# Designing a minibinder for a DUF1330 domain-containing protein

The target is a DUF1330 domain-containing protein from the Terrabacteria group.

Target sequence: MALAIVTWDLPPQEKMEAYNEQARTEWIPAVVRQPGVKEFRGLRNAFHASPHVMSITEYDSLASALKFIETEDFARVMEGLRAAGCTNITVQLWDVSPVIPEPIRPGG

Starting binder: MSYSEYARRLVLSVYASLKKNGYVVIFLQITDNDDGTRDYTFYAYKDGKPVRVRIRIRRRRRR

Computed backbone of the complex, before any changes:
């Protein structure tokens, strides 16, 4: 298991409607259809500070995450974010903790 | 071998080497530079001190 964490700042308010539409119809589908993706979730900064957005994609392996990072689909999503007016875009890959190899869920 | 396969294999090889040599790797950051290169920066610790290891590879832009 590995996580890809992508953060960015939202575009100006006048571009938000187009941004939301592209994210829903184009970018999220492109990510979640990749082989090896197990989960995708989006977060917003609770304090409205930078980064405004954090996306978290869980992959079955670090190799799968690296493979997607090198694809044209990834490049298209990243270019799409920039073209929509997003800024401060950061991409990080995280490996599993050797102490906690699987998620711990209380009650089950 | 494609750029993407080369980059992936090299990055994984460096990661394995860091772990073998006692580095605790926290995360890998990917940065696309204006000159068409891509940085792969490992943020790690060794002996309680922060270390950054950077690999720069020309990003594939065609085909």
């Amino acid at each position: 298991m590995a996580l890809a964490i992508v953060t960015w700042d939202l575009p100006p308010q006048e571009k938000m409607e187009a941004y939301n539409e592209q994210a829903r119809t184009e970018w999220i589908p492109a990510v979640v259809r990749q082989p090896g993706v197990k989960e995708f979730r989006g977060l917003r900064n609770a304090f409205h500070a930078s980064p405004h957005v954090m996306s978290i994609t869980e992959y079955d392996s670090l190799a799968s995450a690296l493979k997607f990072i090198e694809t044209e689909d990834f490049a298209r999503v990243m270019e799409g974010l920039r073209a929509a007016g997003c800024t401060n875009i950061t991409v990080q890959l995280w490996d599993v903790s050797p102490v906690i190899p699987e998620p711990i869920r209380p009650g089950g | 071998m494609s750029y993407s396969e080369y980059a992936r294999r090299l990055v994984l090889s460096v990661y394995a080497s860091l772990k073998k040599n006692g580095y605790v790797v926290i995360f890998l950051q990917i940065t696309d530079n204006d000159d068409g290169t891509r940085d792969y920066t490992f943020y790690a610790y060794k002996d309680g001190k922060p270390v950054r290891v950077r690999i720069r590879i020309r990003r594939r832009r065609r085909r």

All structures and binding outcomes here are computed, and none has been tested by experiment.

## The binder's helix

Problem: What does p.Leu12Lys/p.Tyr15Ala do to the starting design?

Solution: Predicted binding is far weaker. In the starting design, Leu12 rests on the target's Leu62, Ala63 and Leu66, while Tyr15 touches the target's Leu62 and hydrogen-bonds to its Asp95. The variant has no reliable docking position. Either a charge on a greasy patch or the missing ring could be responsible.

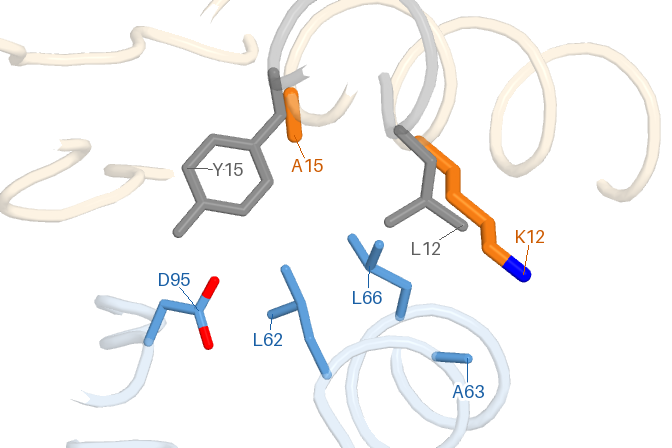
p.Leu12Lys/p.Tyr15Ala beside the target's Leu62, Ala63, Leu66 and Asp95, with old side chains gray, new ones orange and target residues blue. Only one of the repeated predictions is pictured each time, with dashes for its possible hydrogen bonds; the text counts only contacts that most of the models share.

Problem: How does p.Val11Glu fare?

Solution: It brings a large predicted loss. Val11 lies against the target's Leu66, and with glutamate the model cannot place the binder confidently. A carboxylate probably suits neither that leucine nor the target's nearby, like-charged Glu70.

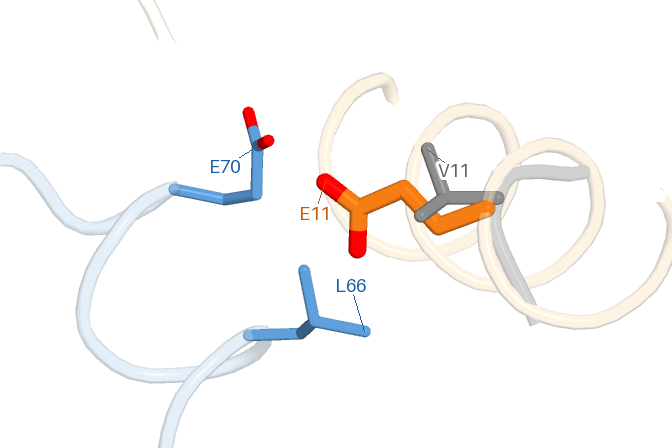
p.Val11Glu laid onto the earlier pose, with the target's Leu66 and Glu70.

Problem: What follows from p.Tyr15Leu alone?

Solution: The modelled interaction gets much weaker, leaving no dependable pose. Leucine could offer the target's Leu62 a nonpolar surface, but it is shorter than tyrosine and cannot hydrogen-bond to Asp95.

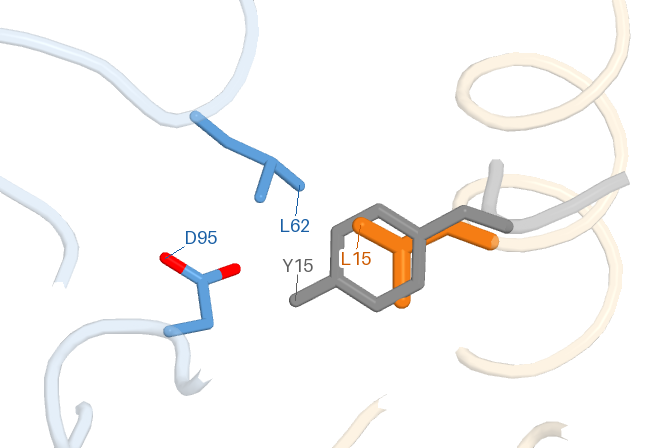
p.Tyr15Leu with the target's Leu62 and Asp95.

Problem: And what about p.Tyr15Phe?

Solution: This is also predicted to diminish binding sharply, with no settled arrangement. Phenylalanine keeps the ring and lacks only the hydroxyl, which points to the hydrogen bond with the target's Asp95 as the important feature.

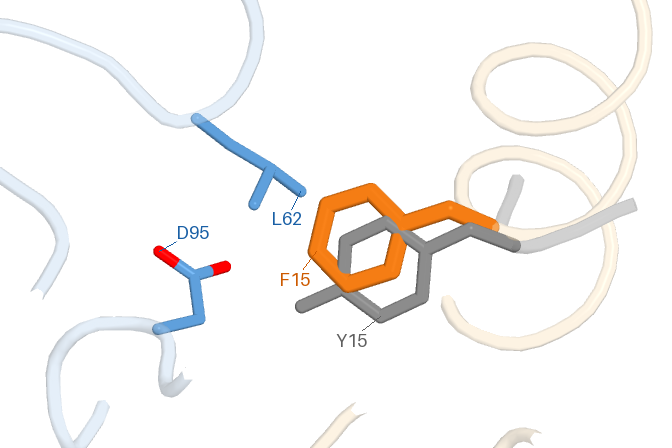
p.Tyr15Phe with the target's Leu62 and Asp95.

Problem: Where does p.Ala7Arg/p.Tyr15Lys lead?

Solution: Predicted binding is weaker, though the binder still docks. Lys15 touches the target's Leu62 and forms a salt bridge with Asp95. Arg7 forms another with the target's Glu70, which alanine only grazed, while the binder's Leu12 loses the target's Ala63. Reaching Asp95 may help preserve the pose, but two new salt bridges do not guarantee a better interface.

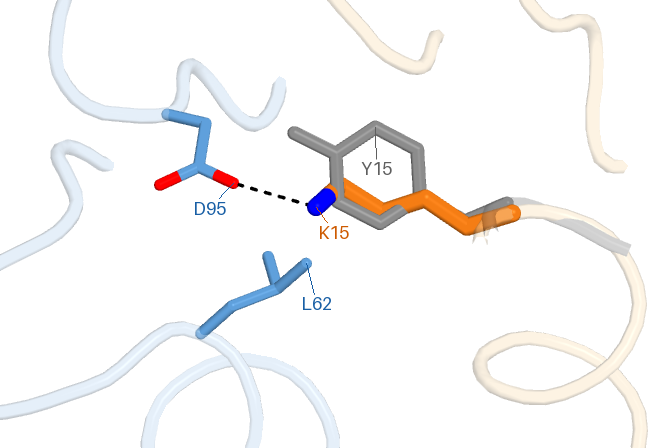
The p.Tyr15Lys edit with the target's Leu62 and Asp95.

Problem: What is the effect of p.Ser4Gly, near the start of the helix?

Solution: It is predicted to boost binding, and the variant becomes the running best. Serine sits against the target's Glu70, whereas glycine hardly reaches it. The contacts do not explain the gain, though the serine is evidently dispensable.

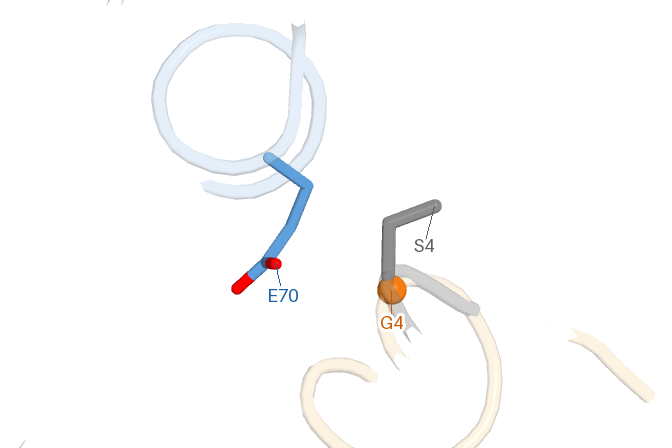
p.Ser4Gly with the target's Glu70.

## The binder's tail and strands

Problem: What happens when p.Arg60Pro/p.Arg62Phe alters the arginine-rich tail?

Solution: Predicted binding is stronger, and both edits join Gly4 in the running best. Neither arginine holds a steady contact. Now Pro60 leans on the target's Glu70, and Phe62 lies across its Thr71, Glu72 and Ala75. The tail thus extends the interface, plausibly because proline restricts the backbone while the ring supplies a broad surface.

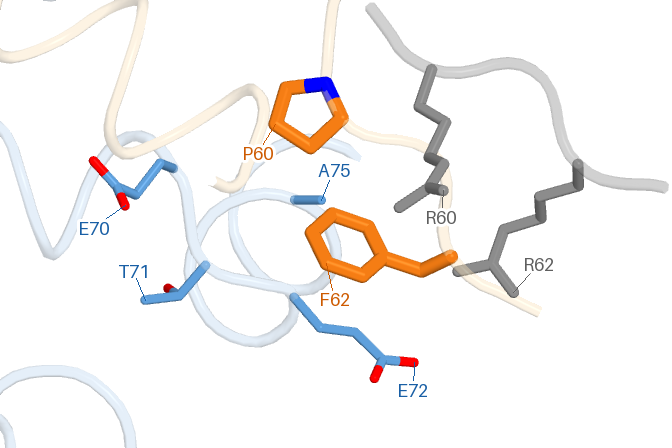
p.Arg60Pro/p.Arg62Phe with the target's Glu70, Thr71, Glu72 and Ala75, the old binder laid onto the new pose.

Problem: How does p.Pro60Ala compare with this running best?

Solution: The result is a predicted loss. Alanine gives up the contact with the target's Glu70, and the binder's unchanged Phe62 loses all three of its partners. Proline therefore seems to position the ring two residues along.

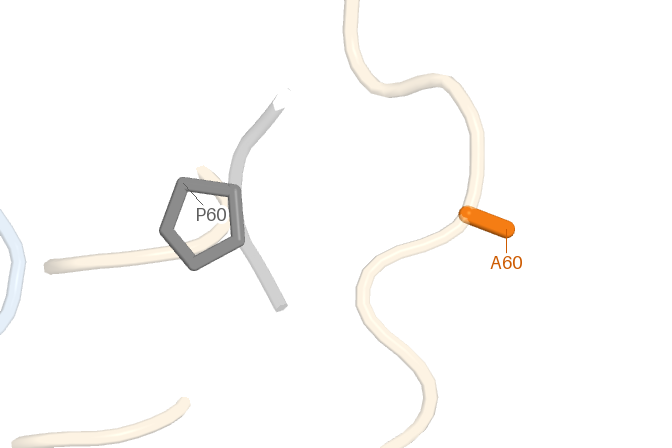
p.Pro60Ala, with the old binder laid onto the new pose and no target residue close enough to draw.

Problem: What does p.Arg58Pro do in the third strand?

Solution: Predicted binding is about the same, and the edit is not kept. Neither residue steadily touches the target, so proline's apparent value at position 60 seems specific to that site.

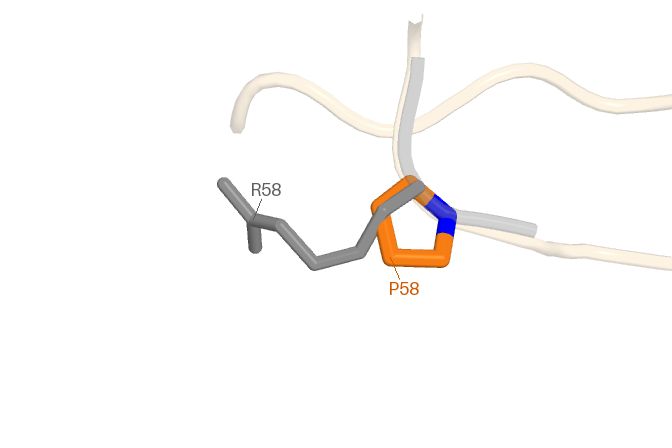
p.Arg58Pro, with no target residue close enough to draw.

Problem: How does the first strand respond to p.Ile26Leu?

Solution: The modelled interaction is essentially unchanged, so Ile26 stays. Isoleucine packs against the target's Trp94, which leucine only brushes. This contact may be secondary, perhaps because the binder's Phe27 also covers that tryptophan.

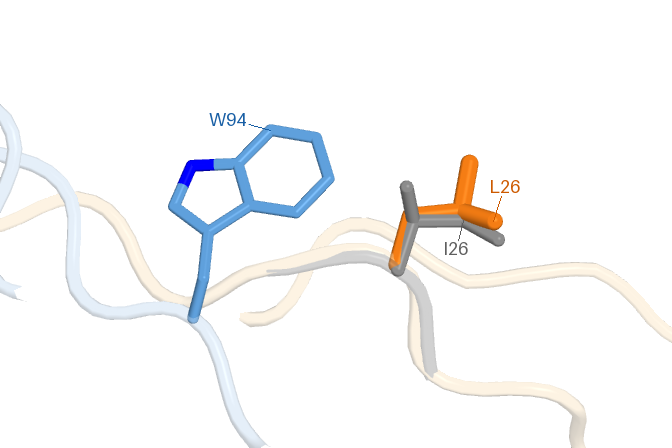
p.Ile26Leu with the target's Trp94.

Problem: What comes of p.Phe62Lys in the tail?

Solution: It is predicted to diminish binding. Lysine holds none of the ring's contacts with the target's Thr71, Glu72 and Ala75, even though Glu72 offers an opposite charge. The salt bridge to the target's Glu70 also passes from the binder's Arg8 to its Arg38. As with arginine earlier, a flexible, charged side chain seems not to settle here.

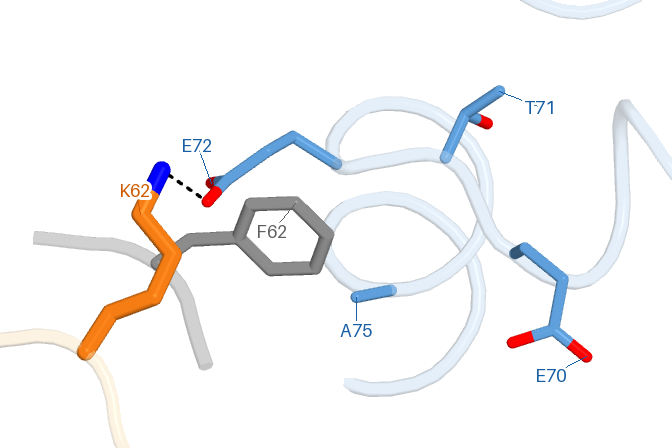
p.Phe62Lys with the target's Glu70, Thr71, Glu72 and Ala75.

Problem: What does p.Gln29Asn/p.Ile30Ala mean for the first strand?

Solution: Predicted binding is far weaker, and the docking becomes uncertain. In the running best, Gln29 touches the target's Thr90 and hydrogen-bonds to Gln92. Ile30 pairs its backbone with the target's Val91 and nestles among Ile69, Val91 and Leu93. Shortening both side chains probably strips support from the paired strands, though their shares cannot be separated.

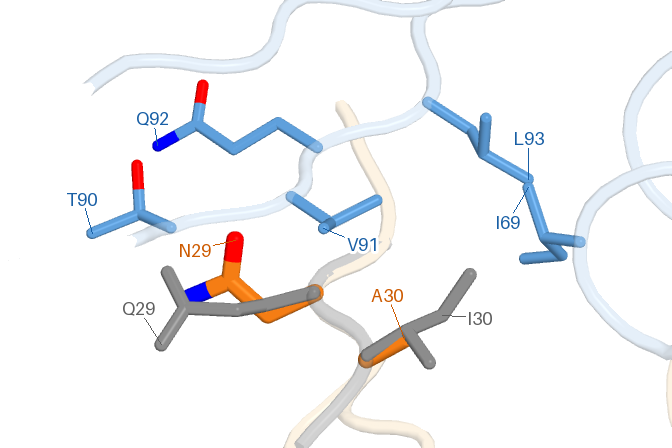
p.Gln29Asn/p.Ile30Ala with the target's Ile69, Thr90, Val91, Gln92 and Leu93.

## Where helix and sheet meet the target

Problem: How does p.Leu12Thr/p.Asp32Ser perform?

Solution: The predicted loss is large, with no trustworthy pose. Threonine is smaller and more polar than the leucine that spans the target's Leu62, Ala63 and Leu66. The binder's Asp32 only skims the target's Phe74, making position 12 the likelier, though unproven, cause.

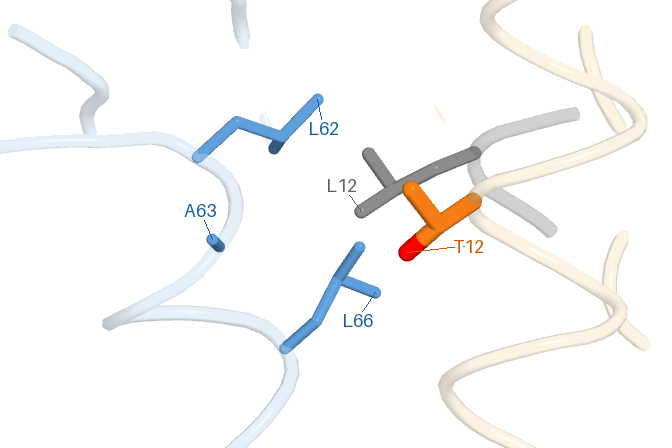
The p.Leu12Thr edit with the target's Leu62, Ala63 and Leu66.

Problem: What does the helix make of p.Ala7Val/p.Val11Ile?

Solution: The modelled interaction gets stronger, and both edits enter the running best. Val7 reaches the target's Glu70, where alanine has no steady contact, and Ile11 keeps valine's place on the target's Leu66. The extra nonpolar bulk may fill the gap between the helices, although neither edit is tested alone.

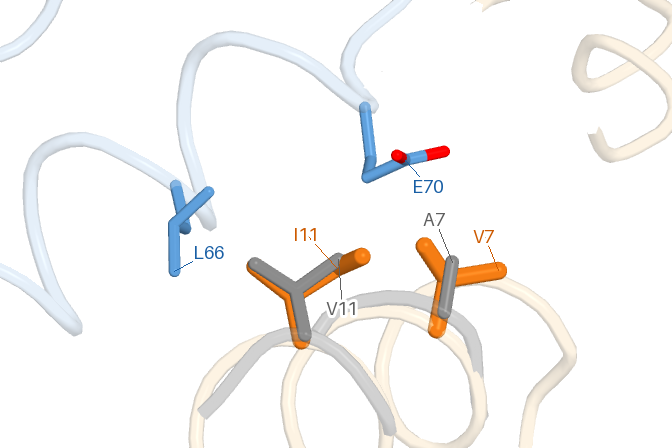
p.Ala7Val/p.Val11Ile with the target's Leu66 and Glu70.

Problem: What results from p.Tyr15Arg/p.Arg38His, in the helix and second strand?

Solution: Predicted binding is much weaker, and the binder shifts. Arg15 scarcely meets the target's Leu62 and misses Asp95. Arg38 had hydrogen-bonded to the backbone of the target's Ile69, packed against Ile69 and Phe74, and paired with Glu70; histidine merely grazes the target's Met78.

The binder's Arg8 and Leu12 lose helix contacts too. Its Asp32 gains a backbone bond to the target's Ile89, but its Arg59 ends up against the target's like-charged Arg82. Losing two polar anchors together probably lets the binder slide.

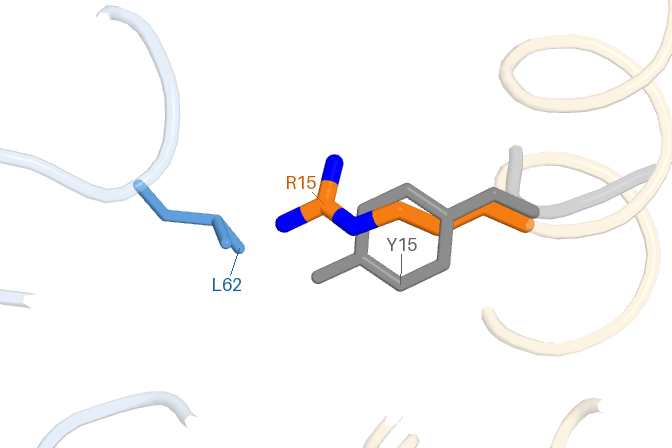
The p.Tyr15Arg edit with the target's Leu62, the old binder laid onto the new pose.

Problem: How does the sheet take p.Leu28Lys/p.Tyr40Phe?

Solution: The pair is predicted to diminish binding greatly, and no convincing complex emerges. Leu28 normally meets the target's Leu93 through both side-chain packing and a backbone hydrogen bond. Tyr40 touches the target's Leu66 and hydrogen-bonds to Glu70. Burying a charge, removing a hydroxyl, or both could explain the result.

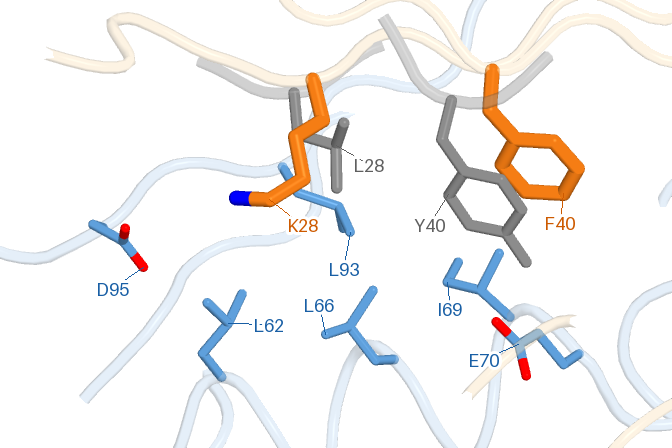
p.Leu28Lys/p.Tyr40Phe with the target's Leu62, Leu66, Ile69, Glu70, Leu93 and Asp95.

Problem: What happens with p.Leu12Lys/p.Ile30Met?

Solution: The modelled interaction gets far weaker, with no secure placement. Lysine again brings charge to the target's Leu62, Ala63 and Leu66, while methionine replaces a branched side chain beside its Ile69, Val91 and Leu93. Every variant that replaces Leu12 fares very poorly in the predictions, which implicates that position, but each carries a second edit.

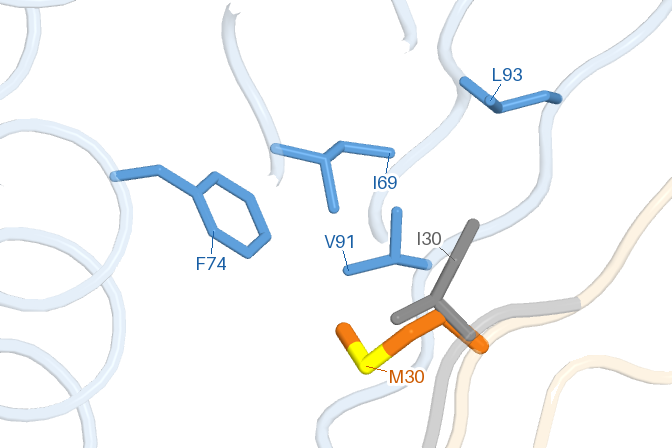
The p.Ile30Met edit with the target's Ile69, Phe74, Val91 and Leu93.

## Around the edges of the interface

Problem: Where does p.Gln29Ser/p.Phe62Leu leave the design?

Solution: It gives a predicted loss. Ser29 lacks glutamine's hydrogen bond to the target's Gln92 and its contact with Thr90, only just reaching Val91 and Gln92. The binder's new Leu62 keeps the target's Glu72 and Ala75 but loses Thr71. A new backbone hydrogen bond from the binder's Arg63 to Glu72 apparently cannot offset the two smaller side chains.

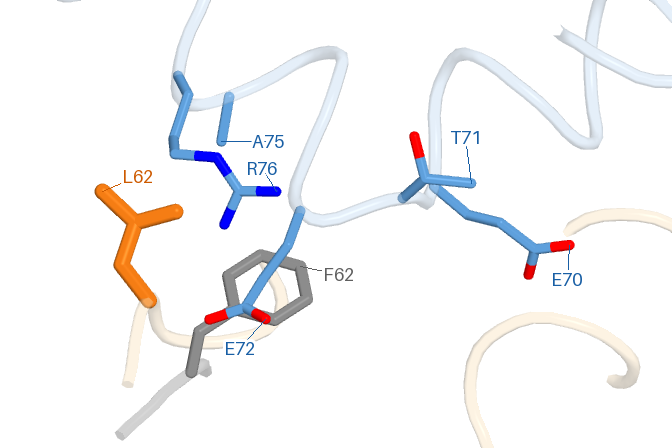
The p.Phe62Leu edit with the target's Glu70, Thr71, Glu72, Ala75 and Arg76.

Problem: What is the effect of p.Arg9Asn/p.Arg63Asn, in the helix and tail?

Solution: Predicted binding holds about level, and the edits are not carried forward. Neither position has a lasting target contact before or after, so these two charges appear to contribute little.

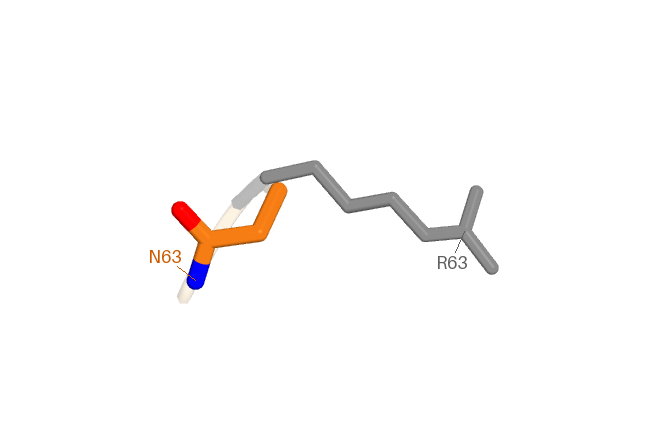
The p.Arg63Asn edit, with no target residue close enough to draw.

## What this target wants from a binder

The best design overall carries p.Ser4Gly/p.Ala7Val/p.Val11Ile/p.Arg60Pro/p.Arg62Phe. Its predicted binding is far stronger than that of the starting design, and its interface is modelled with confidence.

Final binder: MSYGEYVRRLILSVYASLKKNGYVVIFLQITDNDDGTRDYTFYAYKDGKPVRVRIRIRRPRFR

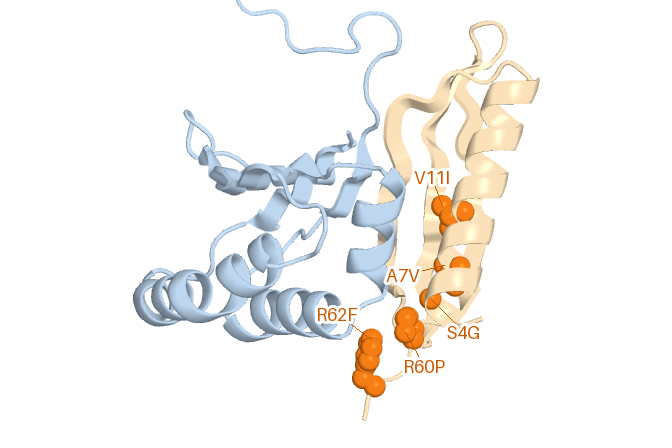
The whole final complex, with the target pale blue, the binder pale orange and side chains that differ from the start as orange spheres.

On the binder's helix, the predictions favor nonpolar side chains facing the target's Leu62, Ala63 and Leu66: isoleucine at 11 and leucine at 12, with Val7 reaching Glu70 and a glycine at 4. Position 15 is best served by tyrosine, which combines packing with a hydrogen bond to the target's Asp95.

In the sheet, they favor keeping Leu28 and Ile30, which pair with the target's Leu93 and Val91, and a glutamine at 29 long enough to bond with its Gln92. The binder's Arg38 and Tyr40 supply polar partners for the target's Glu70. Evidence for these sheet positions comes from paired edits, so their individual importance is less certain.

In the tail, they favor proline at 60 with phenylalanine at 62, lying over the target's Glu70, Thr71, Glu72 and Ala75. Binder positions 9, 26, 58 and 63 tolerate the substitutions tried.

The predictions argue against putting charge on the nonpolar patch, shortening the side chains of the paired strand, removing the hydroxyl of Tyr15, or giving up the tail's proline or aromatic ring.